Designing a minibinder against the sulfur carrier protein CysO

A methionine stood out at this site, a long, greasy side chain on a C-terminal tail otherwise rich in alanine and glycine. It belonged to the target, the sulfur carrier protein CysO from Chloroflexota, and the starting binder was a helical protein of 94 residues. All the structures and binding outcomes here were computed, and none was measured.

Target sequence: MAKVRLAPVLRSFAGGSKIVNAQGDTLGALLTNLYQSYPSLKEQIQPEQELSRFVNVYVDDQDVRYLQGLETPVSESATVTLLPAMAGGR

Starting binder: SIKDDMIALFESFLGQFNFSEDDIRRLMERFGNHLDSFISEVIKNGLDLKQIKELARKILNRVVEEVGGVSIDEGEIDDFAVYLANWLLDRLRQ

The predicted pose of the binder on its target:
């Protein structure tokens, strides 16, 4: 199972947890699995079919926008980090 | 410029905490040369994501220590370092 790190603003949607586990061979599958455990996270991360523009997603510190997005492969040893988009950046 | 945009990112990040706007402005004035050196080192040495993240963490820790009186969780520093490293690499690809 991969580890999912949650920025503080997201932790209340996962019972206050900083890190949760999820399963999936791709980012999309992993996120779907995550939402089964924490349905409130879906509205924050992926309210439609695509990732919210207000959340950045990293697989092993690499921004998935420069990988394969939701199709990015996720190994069992990977860490997925979910951060809010910064106001002065993208 | 890349430096000016990076300053804006630092200001946005620091603004989430109990820094006054004057403190943030003074910090960015003092750390401007460090940001130039950071960008130059990345370009000159062709640093990878892990190396850039580590340098970004070092700069962030120095900025936070300089003001004092405000504590930022290590996880938040790590998260911003990840963001900044990816942002810088993206800007340099363009």
């Amino acid at each position: 199972m991969a580890k999912v790190r949650l920025a503080p603003v997201l932790r209340s949607f996962a019972g206050g947890s900083k890190i949760v586990n999820a399963q999936g061979d791709t980012l999309g599958a992993l996120l779907t699995n995550l939402y089964q455990s924490y349905p409130s996270l879906k509205e924050q991360i992926q309210p439609e079919q695509e990732l919210s523009r207000f959340v950045n997603v990293y697989v092993d510190d690499q921004d998935v926008r420069y990988l394969q997005g939701l199709e990015t492969p996720v190994s069992e040893s990977a860490t997925v980090t979910l951060l809010p988009a910064m106001a002065g950046g993208r | 410029s890349i430096k000016d945009d990076m300053i804006a990112l630092f200001e946005s990040f620091l603004g989430q905490f109990n820094f006054s706007e004057d403190d943030i402005r003074r910090l960015m004035e003092r750390f401007g040369n460090h940001l130039d050196s950071f960008i130059s080192e990345v370009i000159k040495n062709g640093l990878d994501l892990k190396q850039i993240k580590e340098l970004a963490r070092k700069i962030l820790n120095r900025v936070v220590e300089e003001v004092g009186g405000v504590s930022i969780d290590e996880g938040e520093i790590d998260d911003f370092a990840v963001y900044l490293a990816n942002w810088l690499l993206d800007r340099l690809r363009q």

That methionine was target M86, and F80 and Y83 of the binder's fourth helix rested against it. The same helix crossed the target's strands, with binder D78 and D79 paired with target R5 and binder V82 and N86 lying on target Y58. From the third helix, binder K53 formed a salt bridge with target D61. Each mutant was made from, and compared with, the best design so far, called the parent.

Predicted binding affinity following V82->Y + D90->F turned out lower. In the parent's fourth helix, V82 lay against target Y58 and D61, while D90 hydrogen-bonded to target Y66 and formed a salt bridge with target R90. The mutant could not be placed reliably on the target, and with both aromatic rings arriving together, neither could be assigned the blame.

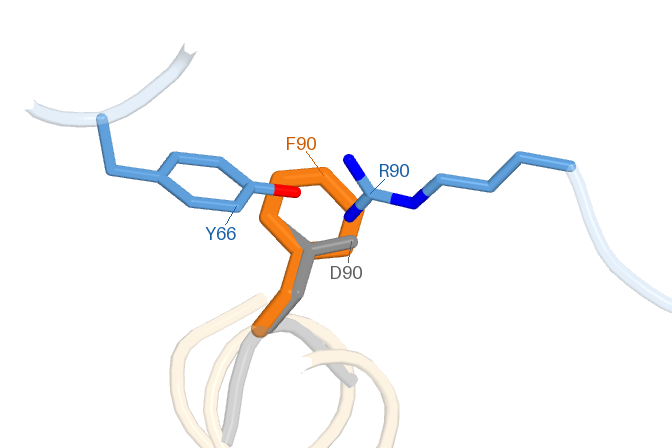
D90->F near target Y66 and R90, with the mutant laid onto the parent's pose, the old side chain in gray, the new one in orange and target residues in blue. In every panel, a dashed line is a polar contact in that particular model; the text follows the consensus of the predictions, so the two can differ.

With D90->Y alone engineered into the binder, the target was predicted to find it a roughly unchanged partner. The tyrosine still leaned on target Y66, but the hydrogen bond and salt bridge were gone, as was a bond from binder Y83 to the backbone of target R90. Aromatic packing may have compensated, or those polar contacts may have been worth little. The parent was kept.

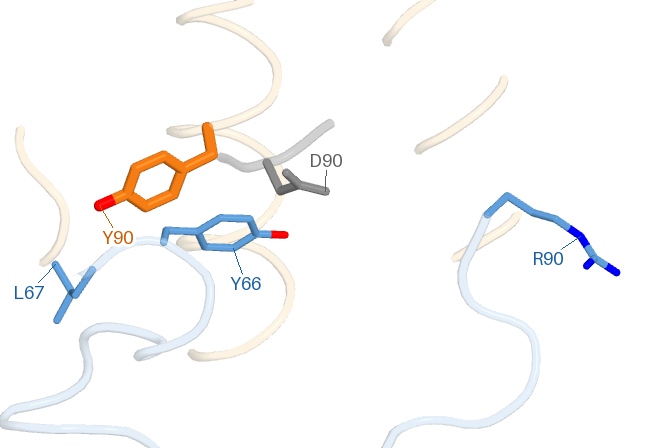
D90->Y beside target Y66, L67 and R90.

In a word, the prediction for R93->V was worse. This arginine, near the end of the fourth helix, had only grazed target Y66, and the mutant had no dependable binding pose. The contacts did not explain the loss, although valine's poor fit to helices was a possible cause.

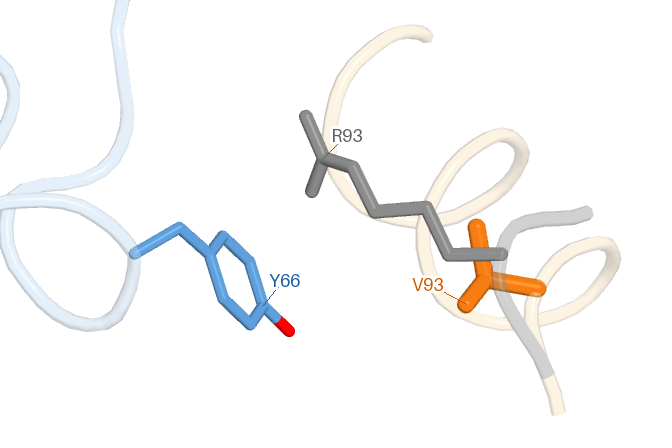
R93->V with target Y66.

Computed affinity following E76->D came out higher. The glutamate, early in the fourth helix, had merely brushed target P8, whereas the aspartate formed a salt bridge with target R11. The charge was the same, so the gain probably came from geometry: a side chain shorter by one methylene presented its carboxylate where the arginine could meet it. This mutant became the parent.

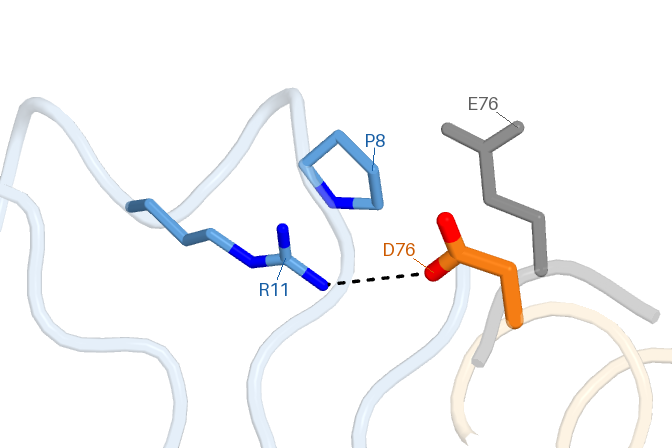
E76->D with target P8 and R11.

Once N86->H was introduced, the binder was modelled as a looser partner. The asparagine had hydrogen-bonded to the backbone of target D61 and D63. Histidine kept the bond to D61 and added packing on target Q62, but lost the bond to D63. Elsewhere, binder L49 and K53 lost packing on that target loop, while binder Q16 and Y83 gained contacts. The small amide seemed to match the loop's backbone better than the ring did.

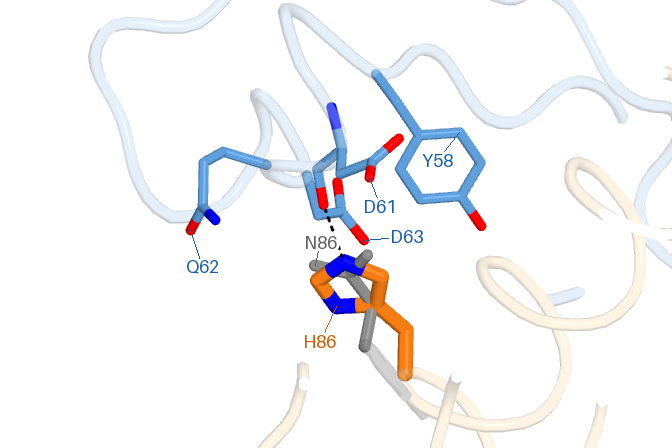
N86->H among target Y58, D61, Q62 and D63.

The computed verdict on K53->H was far worse. The lysine had both lain against target D61 and paired with its charge, and no trustworthy pose emerged for the mutant. Histidine, shorter and mostly uncharged at neutral pH, was presumably unable to replace that salt bridge.

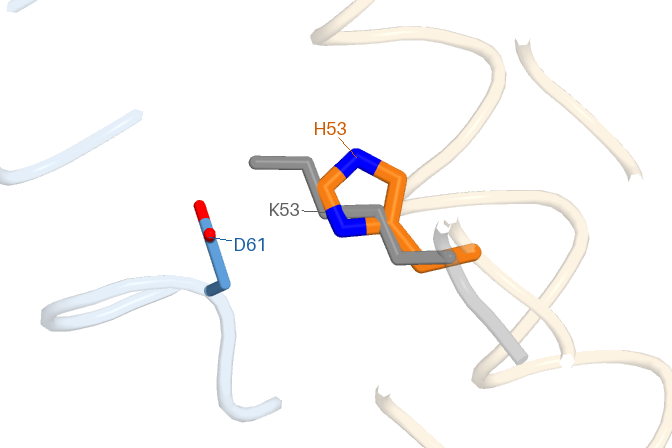
K53->H with target D61.

Predicted affinity following V82->Y on its own was much lower. The valine had nestled against target Y58 and D61, and with tyrosine there the binder found no convincing placement. The likeliest reading was that a space suited to a small hydrophobic group could not take a large ring. This mutation might therefore have accounted for the first mutant's loss too.

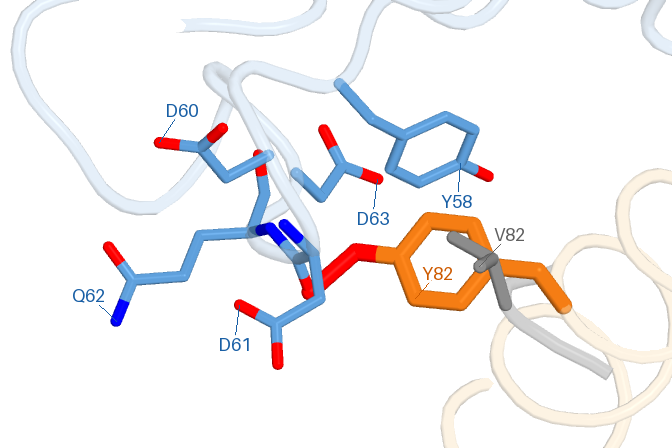
V82->Y beside target Y58 and the stretch from D60 to D63.

With L9->I built into the first helix, the target was expected to find the binder a tighter partner. Leucine had touched target M86 and G88. Isoleucine kept only G88, but binder Y83 gained packing on target A85. Moving the side chain's branch point may have let the target's tail settle better against the fourth helix. The mutation was carried forward with E76->D.

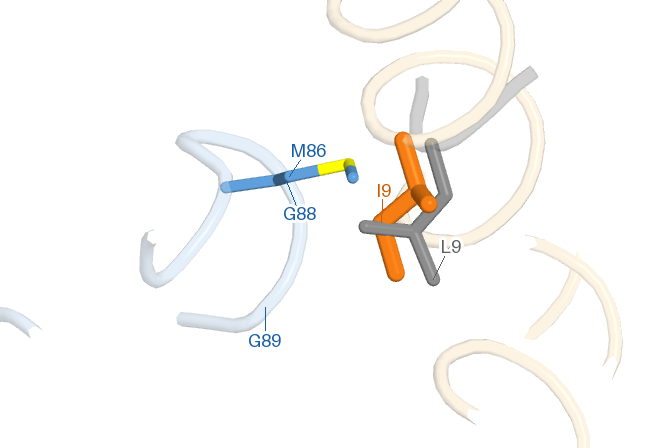
L9->I near target M86, G88 and G89.

Summed up briefly, K53->R + D79->N was predicted to be far worse. Binder K53 had paired with target D61, and binder D79 had paired with target R5 while resting on target T81 and L83. The mutant's pose was too uncertain to read. One mutation reshaped a positive side chain and the other removed a negative charge, and this comparison could not separate them.

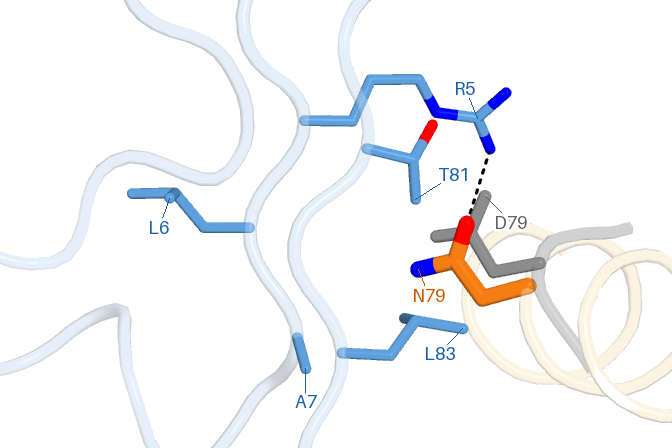
D79->N, from the mutant also carrying K53->R, with target R5, T81 and L83.

Modelled affinity following F13->Y stayed about the same. Either ring, projecting from the first helix, lay against target M86, and the added hydroxyl found no partner on the target. The ring itself appeared to be what served the methionine. The parent retained its phenylalanine.

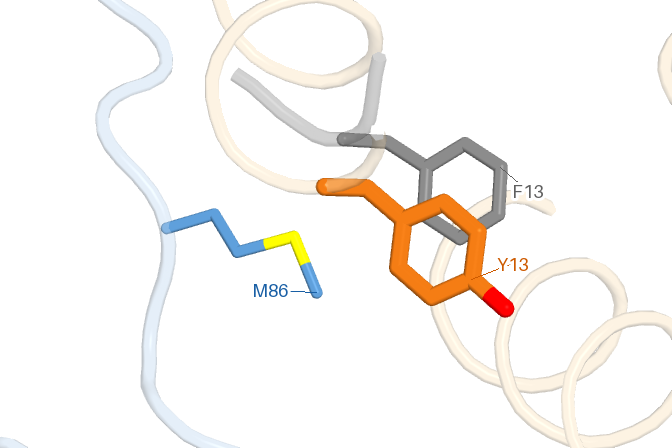
F13->Y with target M86.

When L49->A + D79->N was engineered in, the predicted result was a far looser partner. Leucine in the third helix had reached target D61 and Q62, whereas alanine made no lasting contact. Asparagine preserved the packing on target T81 and L83 but gave up the salt bridge with target R5. Binder Y83 also left target A85, and binder Q16 picked up target P8. Lost packing, lost charge or both could have been responsible.

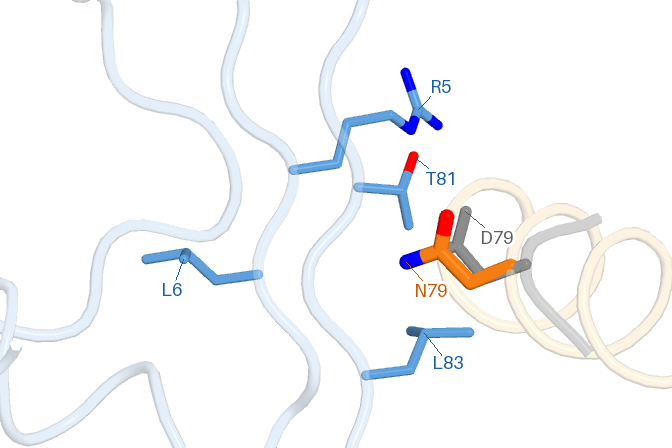
D79->N, from the mutant also carrying L49->A, with target R5, L6, T81 and L83.

The word for K53->R alone, as computed, was worse. Arginine still formed the salt bridge with target D61 but no longer packed against it as lysine had. Taken with the histidine mutant, this suggested that the position needed lysine's shape as well as its charge. The drop was smaller than for K53->R + D79->N on the same parent, implying that D79->N had added harm of its own.

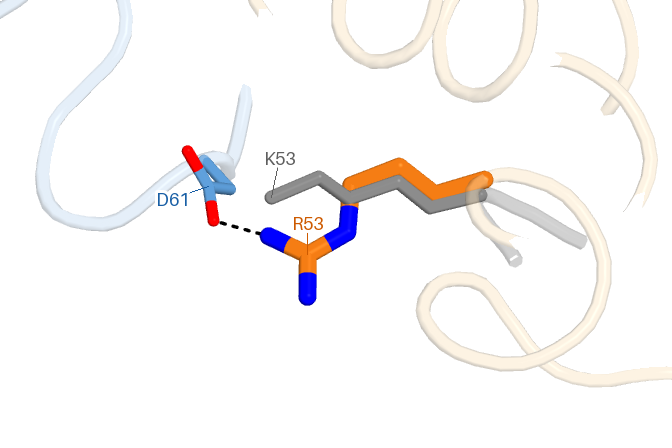
K53->R with target D61.

Affinity following S12->L was predicted to be lower. The serine, in the first helix, had only skimmed target M86 and A87. Leucine packed against M86, but binder F13 and F80 both lost their hold on that methionine. The new contact had apparently been bought by displacing better ones.

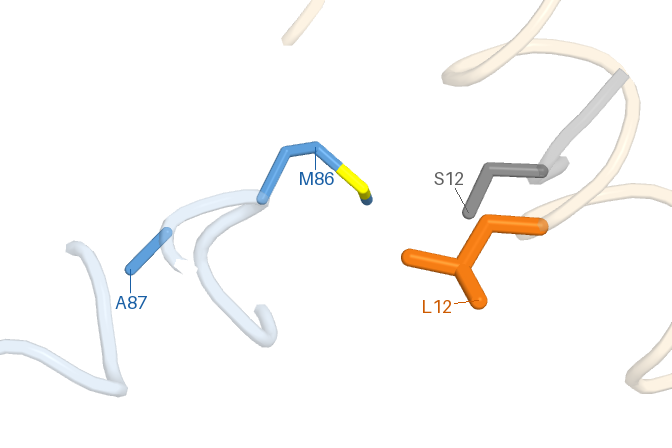
S12->L beside target M86 and A87.

Given Y83->V, the binder became a looser partner in the prediction. The tyrosine had spread across target L83, A85 and M86 and hydrogen-bonded to the backbone of M86. Valine touched target Y58, L83 and M86, but missed A85 and had no group to make the hydrogen bond. A small hydrophobic side chain seemed to do only part of the job.

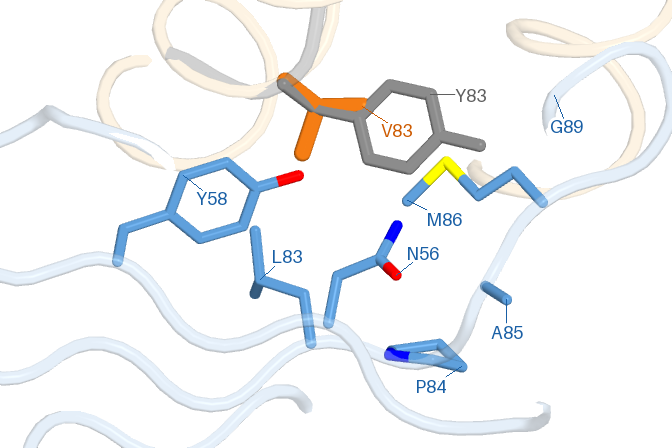
Y83->V among target Y58, L83, A85 and M86.

For Y83->N, the short version of the prediction was far worse. Asparagine made hydrogen bonds to target N56, Y58 and the backbone of P84, and still touched target L83 and M86. However, the tyrosine's contact with A85 and its bond to M86 disappeared. Although binder W87 gained target M86, binder F13 lost it, binder L49 left target Q62, and binder N86 lost its bond to target D61. New hydrogen bonds apparently could not make up for the large ring and the fit around it.

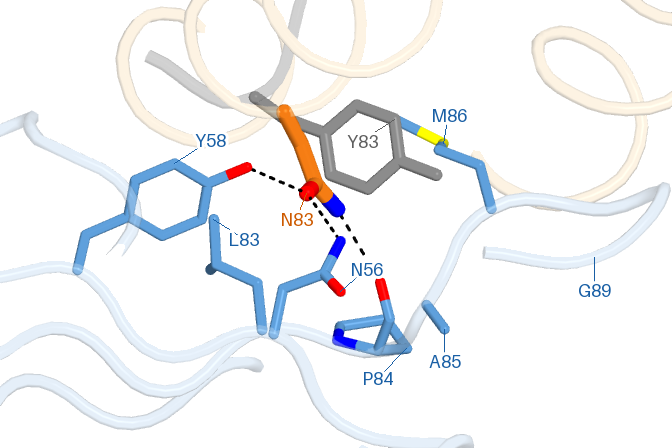
Y83->N among target N56, Y58, L83, P84 and M86.

Computed affinity following S12->M + D73->Q turned out lower. Methionine packed on target M86 and A87, which serine had scarcely reached. In a binder loop, glutamine gave up the aspartate's salt bridge with target K18 and found no stable replacement. The effects could not be separated, though once again a larger residue at binder position 12 came with no overall gain.

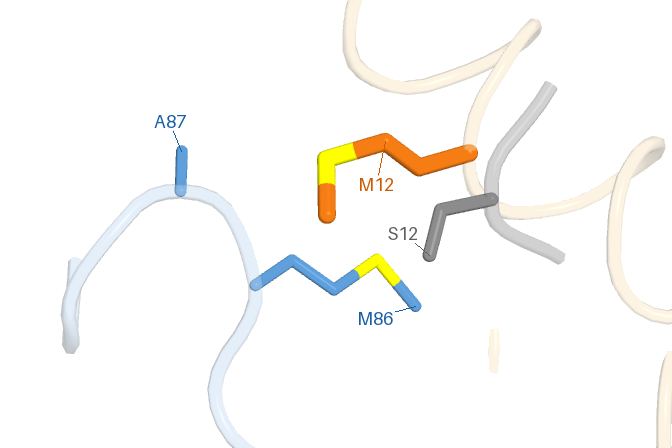
S12->M beside target M86 and A87.

With F10->L engineered into the first helix, the target was predicted to find the binder a far tighter partner. Neither side chain was in sustained contact with the target, and the only new contact was binder Q16 against target P8, which hardly explained so large a gain. The smaller residue may have changed how the helix sat against the rest of the binder. It joined E76->D and L9->I in the parent.

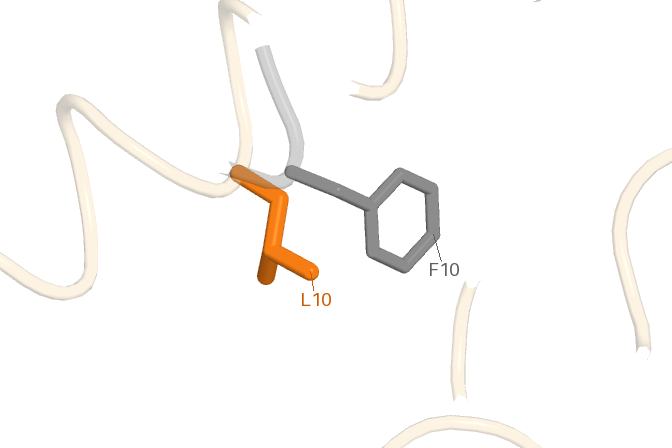
F10->L, with no target residue close enough to be drawn.

Put in a word, M28->A + D90->A was predicted to be better. Position 28, in the second helix, had no regular contact with the target before or after. Alanine at binder position 90 stayed against target Y66 without the aspartate's hydrogen bond. Binder I9 and W87 gained packing on target G88, and W87 also bonded to its backbone, while binder D79 slipped off target T81. Alanine's liking for helices may have helped, but neither mutation could be credited alone. Both were kept.

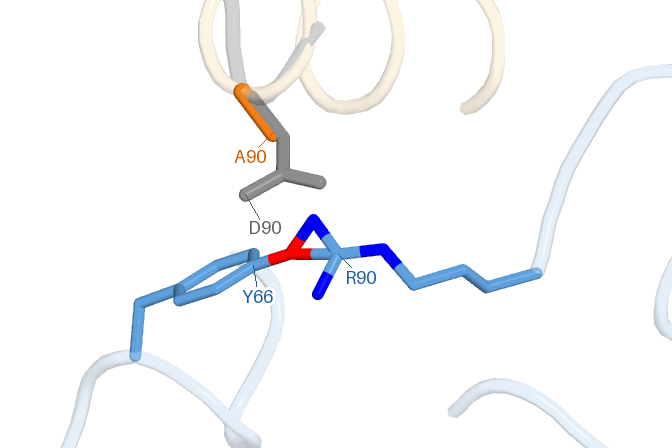
D90->A with target Y66 and R90.

This last mutant was the best design overall. It carried L9->I + F10->L + M28->A + E76->D + D90->A, was predicted to bind far better than the starting design, and had a confidently modelled interface.

Final binder: SIKDDMIAILESFLGQFNFSEDDIRRLAERFGNHLDSFISEVIKNGLDLKQIKELARKILNRVVEEVGGVSIDEGDIDDFAVYLANWLLARLRQ

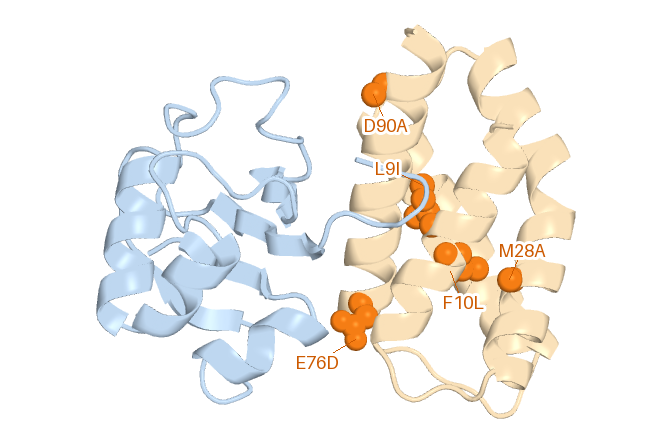
The final complex, with the target in pale blue, the binder in pale orange and the side chains that differ from the start as orange spheres.

The predictions favored a binder whose fourth helix carried most of the interface. It had a compact valine at 82 against target Y58 and D61, a tyrosine at 83 spanning target L83, A85 and M86, and an asparagine at 86 bonded to the backbone of target D61 and D63. Around these, they favored well-placed charges: lysine at binder 53 for target D61, aspartate at 76 for target R11 and, on less direct evidence, aspartate at 79 for target R5. The target's tail was best accommodated by isoleucine at binder 9, a small residue at 12 and an aromatic ring at 13, with binder W87 alongside and leucine at 10 away from the contact surface. Binder position 90 did not appear to need its charge.

The changes to avoid, by the same predictions, were bulk at binder 12 or 82, a smaller residue at 83, histidine at 86, valine at 93, and any replacement tried for the lysine at 53, even one that kept its charge.